# Side-chain replacements in a minibinder against a Pseudomonas type III secretion protein

The binder covered a mostly helical surface near the N-terminus of a Pseudomonas type III secretion protein. Leucines, a methionine, an isoleucine and a tryptophan made this patch largely hydrophobic, with arginines, histidines and a glutamate adding polar sites. All structures and binding outcomes here were computed, with no affinity measurements behind them.

Target sequence: MEYSLNNLMARLGLLGVEHHHHDEAMAIARWLARQPQTMEAACAIRIAGLMGAGRCEEALAEGNQAPWPSLGPWLALCERQLGYMAALERRLECMVQSEDCDLIRFAEGMRAQVVA

Starting binder: MSKEEIAEEIIKEIEKLVEKLKKKYGGKSPAVSYAVLFLKALKSLDPEDKVEIGKLALEMLRALEEAERKMPPEEAEEALELFFKTLLEIASSA

In silico complex, binder last:
């Protein structure tokens, strides 16, 4: 499967969640999940959809079983929404110590909100 | 170049690619049907949404042309159907 096609489908899945087209977004996630190399994207779309539907506990249950650090920001938002502040702080610390500058920036940004 | 001018060029290019899809998969293809409906919905959007959503559609159509050398036509048509069905819903609710 071509790299740019899979990326575009993943972008569309997340856009579908943003625009409240849950069924279409989940169909995209299922399509992506048929390929091992795009399971990460499929999981991200499912978690984003659960969070957007107010089902943060279910999003955390799924995300905590998944191996991908890229899910960190979604799970941090869920933990903050649920008031799980000890879990949130542990997650932000892991993200700040990662090698991914996007995760570091997200975690520093969220921590800065507490100081303000 | 204005957003309206950019959007017009994007729409013209999508029209060309949809015509290619009609020739390849036939007018009864669900993928082609969704693509035609999506194009109609896209034309009714404001220029900013036309550019944003239209660019995604163009990128997908171009990526699919490249991917078709490596995948069965049935898989390509399935991806197009899902893609345009989702784009149609987004454009219709924007």
């Amino acid at each position: 499967m071509e790299y740019s096609l899979n990326n575009l489908m993943a972008r569309l899945g997340l856009l579908g969640v943003e625009h409240h087209h849950h069924d279409e977004a989940m169909a995209i996630a299922r399509w992506l999940a048929r390929q091992p190399q795009t399971m990460e994207a499929a999981c991200a779309i499912r978690i984003a959809g659960l969070m957007g539907a107010g089902r943060c506990e279910e999003a955390l249950a799924e995300g905590n079983q998944a191996p991908w650090p890229s899910l960190g920001p979604w799970l941090a938002l869920c933990e903050r929404q649920l008031g799980y502040m000890a879990a949130l702080e542990r997650r932000l610390e892991c993200m700040v110590q990662s090698e991914d500058c996007d995760l570091i920036r997200f975690a520093e940004g969220m921590r800065a909100q507490v100081v303000a | 170049m204005s957003k309206e001018e950019i959007a017009e060029e994007i729409i013209k290019e999508i029209e060309k690619l949809v015509e290619k899809l009609k020739k390849k998969y036939g007018g009864k293809s669900p993928a082609v049907s969704y693509a035609v409906l999506f194009l109609k919905a896209l034309k009714s959007l404001d220029p900013e949404d036309k550019v944003e959503i239209g660019k995604l559609a163009l990128e997908m159509l171009r990526a699919l042309e490249e991917a078709e050398r490596k995948m069965p036509p049935e898989e390509a048509e399935e991806a197009l159907e899902l893609f345009f069905k989702t784009l149609l819903e987004i454009a219709s609710s924007a």

The 94-residue binder met this surface with helices 3 and 4. Each step was made on, and compared with, the best design so far, called the reference.

## Step 1: Ala63Ile and Glu78Lys

Together, Ala63Ile and Glu78Lys were predicted to be harmless but no improvement, so neither was kept. In helix 3, isoleucine retained alanine's contacts with target Ser4 and Leu5 and also reached Leu8. In helix 4, lysine gave up the salt bridge to target Arg34. Binder Phe83 also gained target Leu8, while binder Met60 lost target Met9. These gains and losses may have cancelled.

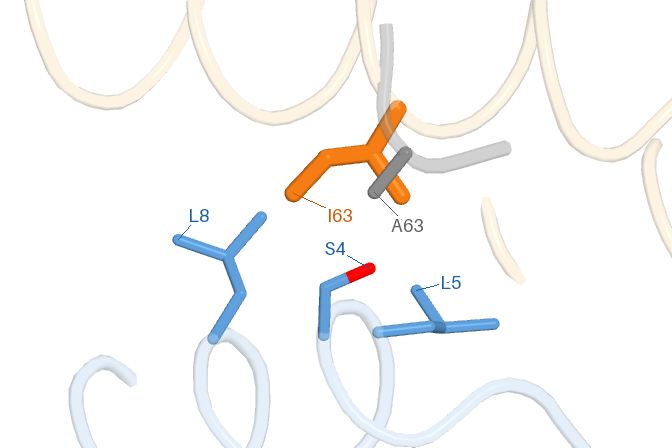
Ala63Ile is shown with the old side chain gray, the new one orange, and target Ser4, Leu5 and Leu8 blue. Only one of the repeated predictions is pictured each time, with dashes for its possible hydrogen bonds; the description keeps to bonds found in a majority of the models.

## Step 2: Glu59Trp and Thr86Phe

The variant with Glu59Trp and Thr86Phe was predicted to bind far more weakly and was dropped. Binder Glu59 had lain against target Leu8 and paired with Arg11, while binder Thr86 fitted among target Leu12, Glu24 and Ile28. The variant could not be placed reliably. A lost salt bridge, crowding by the large rings, or both could account for that.

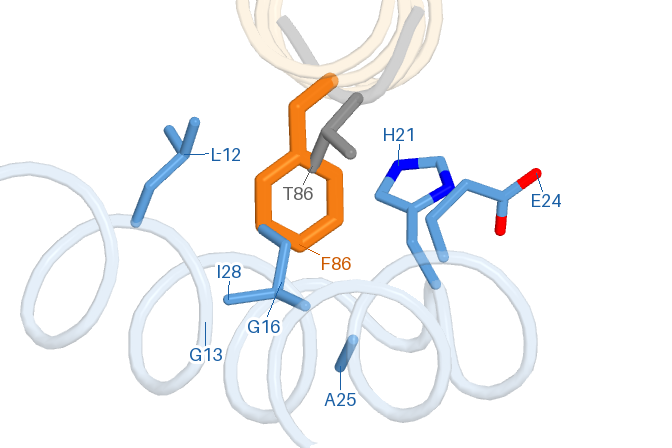
Thr86Phe is shown among target residues including Leu12, Gly13, Gly16, Glu24 and Ile28.

## Step 3: Glu89Arg

Glu89Arg, in helix 4, was expected to hurt badly and was rejected. Glutamate had touched target His21 and Glu24, with a backbone hydrogen bond to His21. A positive charge near Glu24 looked attractive on paper, yet no dependable binding mode emerged. The contacts did not explain why.

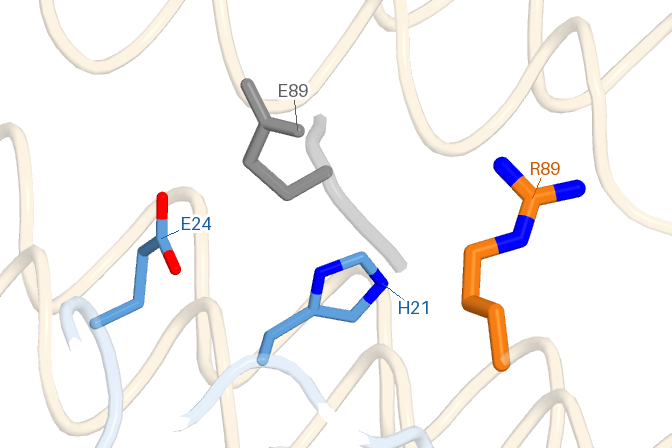
Glu89Arg is overlaid on the reference pose beside target His21 and Glu24.

## Step 4: Met60Arg and Glu66Phe

Met60Arg with Glu66Phe, both in helix 3, was predicted to be very harmful and was discarded. Binder Met60 had rested on target Leu5, Leu8 and Met9, whereas binder Glu66 had no lasting partner. The variant's placement was uncertain. Forcing a charge into a hydrophobic patch was the likelier problem, though neither replacement was tried alone.

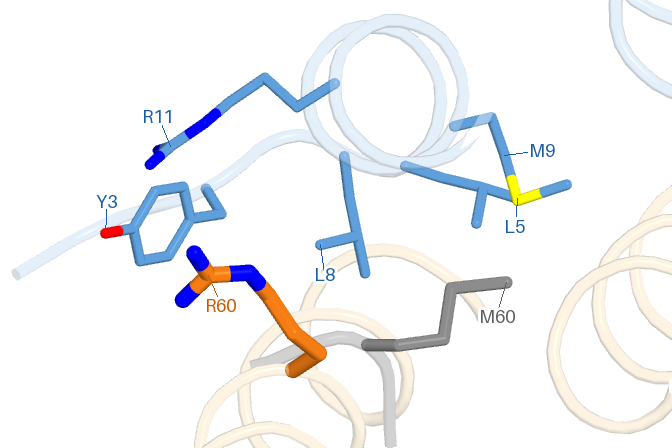
Met60Arg is shown with target Tyr3, Leu5, Leu8, Met9 and Arg11.

## Step 5: Glu78Gln and Phe83Arg

With Glu78Gln and Phe83Arg, predicted binding was much weaker, and the reference stood. Binder Glu78 had paired with target Arg34, and binder Phe83 had covered target Met9 and Leu12. No convincing complex formed. Since step 1 had tolerated losing that salt bridge, suspicion fell mainly on exchanging a nonpolar ring for a charge.

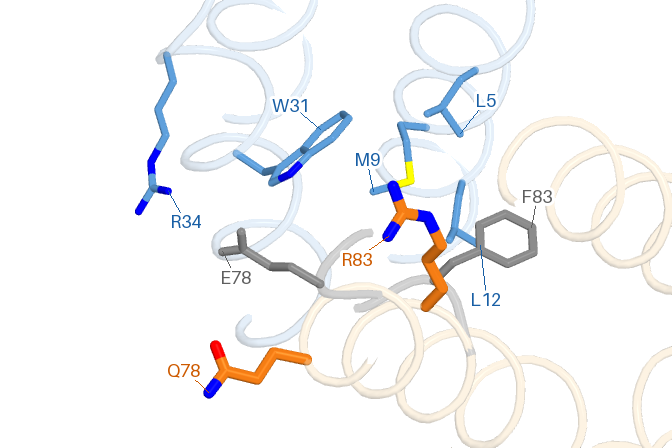
Phe83Arg and Glu78Gln are shown with target Leu5, Met9, Leu12, Trp31 and Arg34.

## Step 6: Lys70Glu

Lys70Glu was expected to hurt severely and was not kept. This helix 3 lysine had only grazed target Glu2, but with glutamate there the binder's position became unclear. Repulsion from the acidic Glu2 may have contributed.

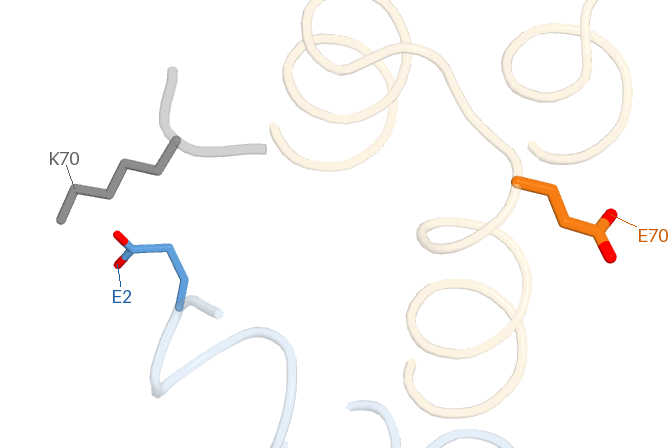
Lys70Glu is overlaid on the reference pose near target Glu2.

## Step 7: Ser33Gln

The Ser33Gln variant was predicted to bind far more weakly and was set aside. Binder Ser33, in helix 2, had no persistent contact with the target, so the interface offered no explanation for the variant's uncertain docking. A longer side chain might have disturbed the binder's own fold.

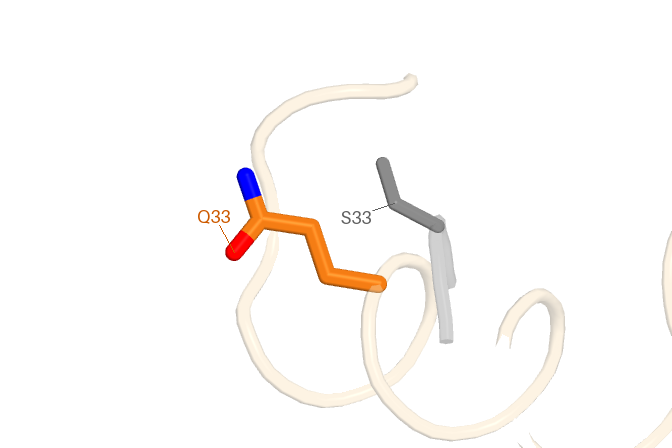
Ser33Gln is overlaid on the reference pose, with no target residue near enough to draw.

## Step 8: Glu89Tyr

Glu89Tyr was predicted to be helpful, and the variant became the reference. Tyrosine preserved the backbone hydrogen bond to target His21 and the packing against His21 and Glu24. It also removed a negative charge from beside Glu24, which plausibly helped, although the arginine result showed that charge alone did not govern this position.

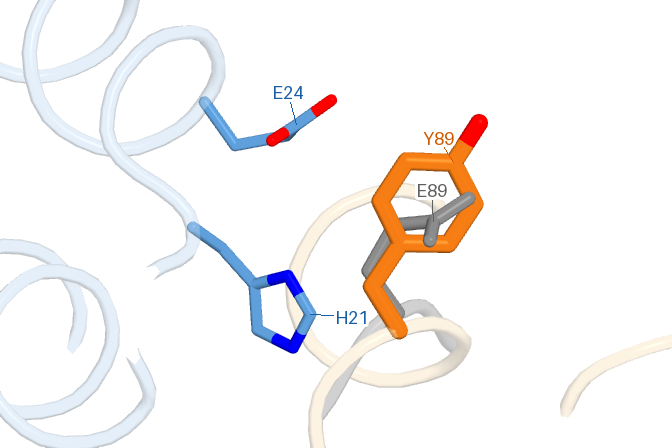
Glu89Tyr is shown beside target His21 and Glu24.

## Step 9: Ala79Met

Ala79Met was predicted to be strongly harmful and was dropped. The helix 4 alanine had sat against target Trp31, and with methionine no trustworthy arrangement was found. The indole ring probably left room for little more than a methyl group.

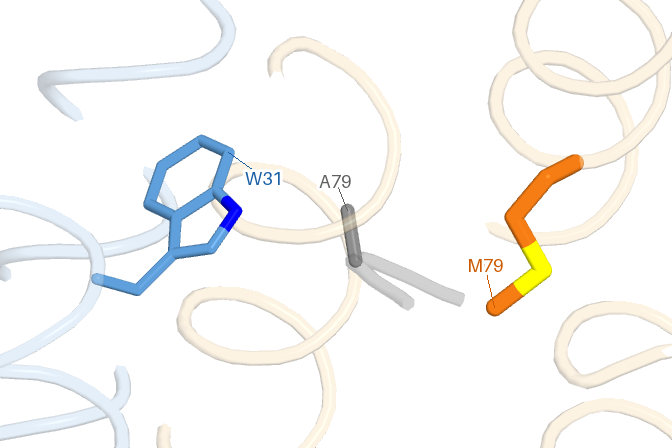
Ala79Met is overlaid on the reference pose against target Trp31.

## Step 10: Lys85Leu and Ile90Thr

Combining Lys85Leu and Ile90Thr in helix 4 was expected to hurt greatly, so both were rejected. Binder Lys85 had brushed target Glu24, and binder Ile90 had nestled against target Leu15 and His19. The variant had no well-defined placement. It may have suffered from losing a charge attraction, from a smaller and more polar residue at 90, or from both.

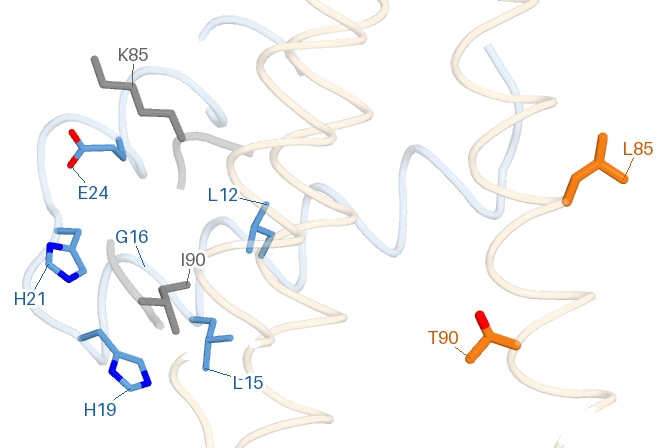
Ile90Thr and Lys85Leu are overlaid on the reference pose near target Leu12, Leu15, His19 and Glu24.

## Step 11: Lys85Met

Lys85Met alone also gave far weaker predicted binding and was discarded. Lysine's contact with target Glu24 had been marginal, yet the methionine variant could not be docked with confidence. Both nonpolar replacements fitted the idea that the charge mattered, either toward Glu24 or within the binder. Step 10 therefore could not be blamed simply on Ile90Thr.

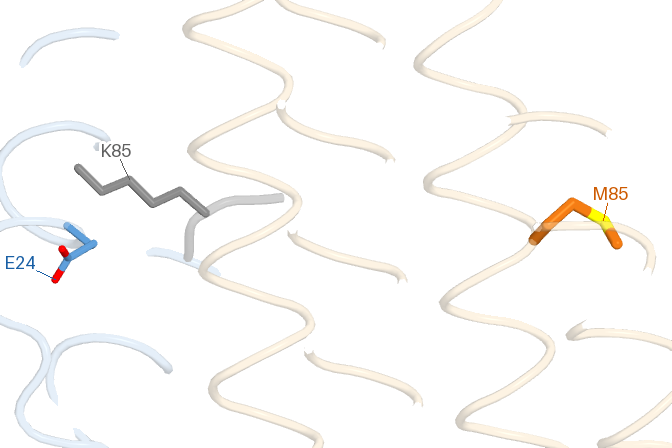
Lys85Met is overlaid on the reference pose near target Glu24.

## Step 12: Ile53Leu

With Ile53Leu, the binder was predicted to bind more tightly, and the replacement joined Tyr89 in the reference. The helix 3 isoleucine had made no regular contact, whereas leucine just reached target Leu15. Binder Glu78 also gained packing against target Trp31. Leucine suits helices better than beta-branched isoleucine, so a subtle settling of the binder may have mattered more than the light new touch.

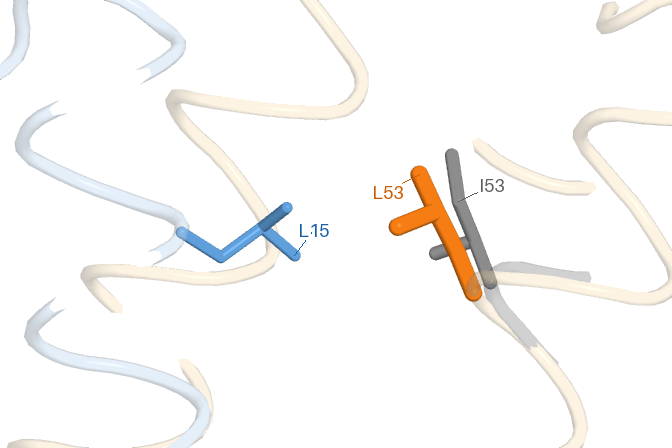
Ile53Leu is shown near target Leu15.

## Step 13: Tyr89Arg

Tyr89Arg was predicted to be very harmful, so tyrosine stayed. It had held the backbone hydrogen bond to target His21 and lain against His21 and Glu24, while arginine left the complex unresolved. Arginine had now fared poorly in two backgrounds, without an evident reason in the contacts.

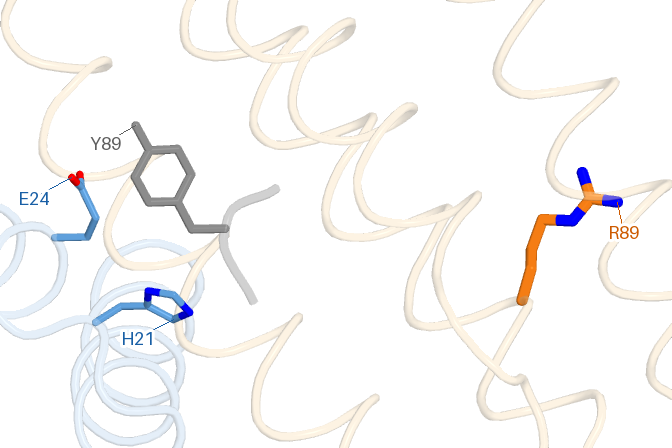
Tyr89Arg is overlaid on the reference pose beside target His21 and Glu24.

## Step 14: Leu64Ala

The Leu64Ala variant was predicted to bind more weakly and was not carried forward. The helix 3 leucine had skimmed target Leu5. With alanine, the binder adopted a different pose, in which position 64 lightly met target Leu15. Bulk here may have helped maintain the binding orientation.

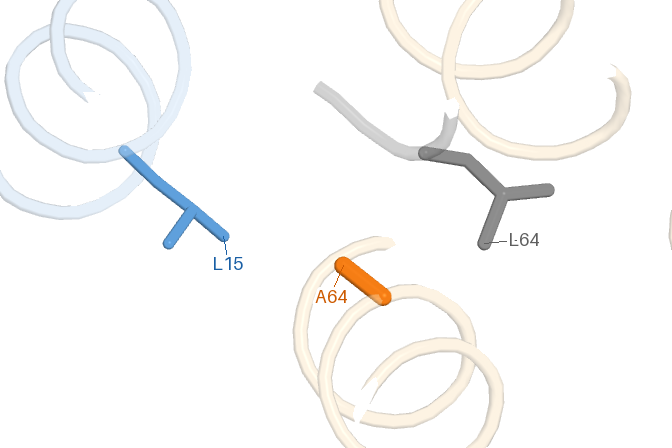
Leu64Ala is shown near target Leu15, with the old binder overlaid on the new pose.

## Step 15: Lys70Glu

On the updated reference, Lys70Glu was again expected to hurt badly and was rejected. Lysine had made glancing contact with target Met1, and glutamate found no stable partner. The binder shifted, and its Leu82 lost contact with target Trp31. Both tests suggested that an acid was poorly suited to facing the target's N-terminal segment.

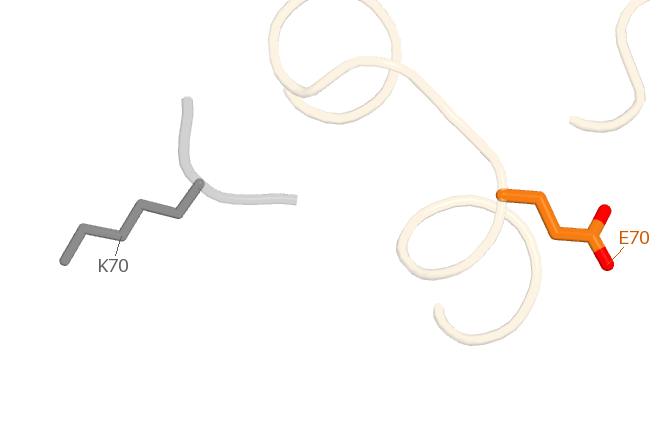
Lys70Glu is shown with the old binder overlaid on the new pose and no target residue near enough to draw.

## Step 16: Leu64Phe and Tyr89Glu

Leu64Phe together with Tyr89Glu was predicted to be helpful, and both entered the reference. Phenylalanine, like leucine, only brushed target Leu5. Glutamate kept the backbone hydrogen bond and packing at target His21, and again put a like charge against Glu24. Since step 8 had favored tyrosine, phenylalanine was the likelier source of the gain, perhaps through packing within the binder, but it was never tested alone.

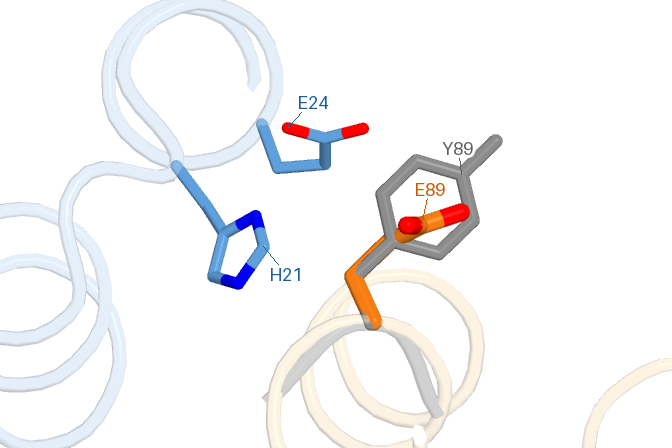
Tyr89Glu is shown beside target His21 and Glu24.

## The overall best design

Step 16 gave the best design, which was predicted to bind far more tightly than the start and had a confidently modelled interface. It differed from the start only by Ile53Leu and Leu64Phe, because position 89 had returned to glutamate.

Final binder: MSKEEIAEEIIKEIEKLVEKLKKKYGGKSPAVSYAVLFLKALKSLDPEDKVELGKLALEMLRAFEEAERKMPPEEAEEALELFFKTLLEIASSA

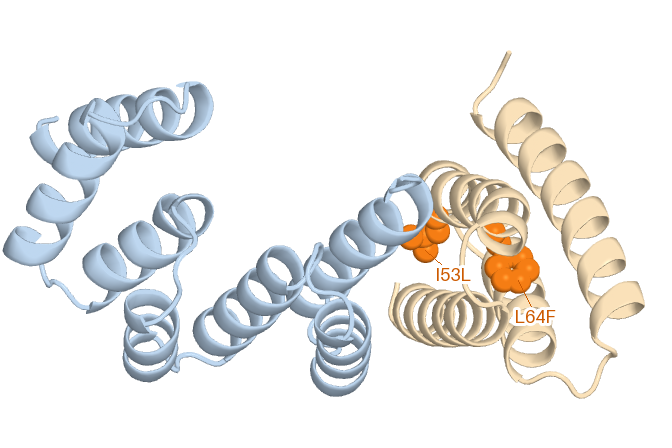
The whole final complex is shown with the target pale blue, the binder pale orange, and the Ile53Leu and Leu64Phe side chains as orange spheres.

## What this target wants from a binder

The predictions favored a snug, largely nonpolar face. On helix 3, binder Met60, Ala63 and Ala67 covered target Leu5, Leu8 and Met9. On helix 4, binder Leu82, Phe83, Leu87 and Ile90 covered target Met9, Leu12, Leu15, Ile28 and Trp31, alongside compact residues at 79 and 86. Binder Glu59 and Glu78 paired with target Arg11 and Arg34, though the latter bridge appeared dispensable in one combination. Binder Ser93 and position 89 hydrogen-bonded to target His21, and 89 accepted tyrosine or glutamate.

Positions with little direct contact mattered too: the predictions favored serine at 33, leucine at 53, a large hydrophobic residue at 64, and lysines at 70 and 85. They disfavored glutamine at 33, alanine at 64, glutamate at 70, methionine at 79 or 85, and arginine at 89. On evidence from paired replacements only, they also argued against arginine at 60 or 83 and large aromatic rings at 59 or 86.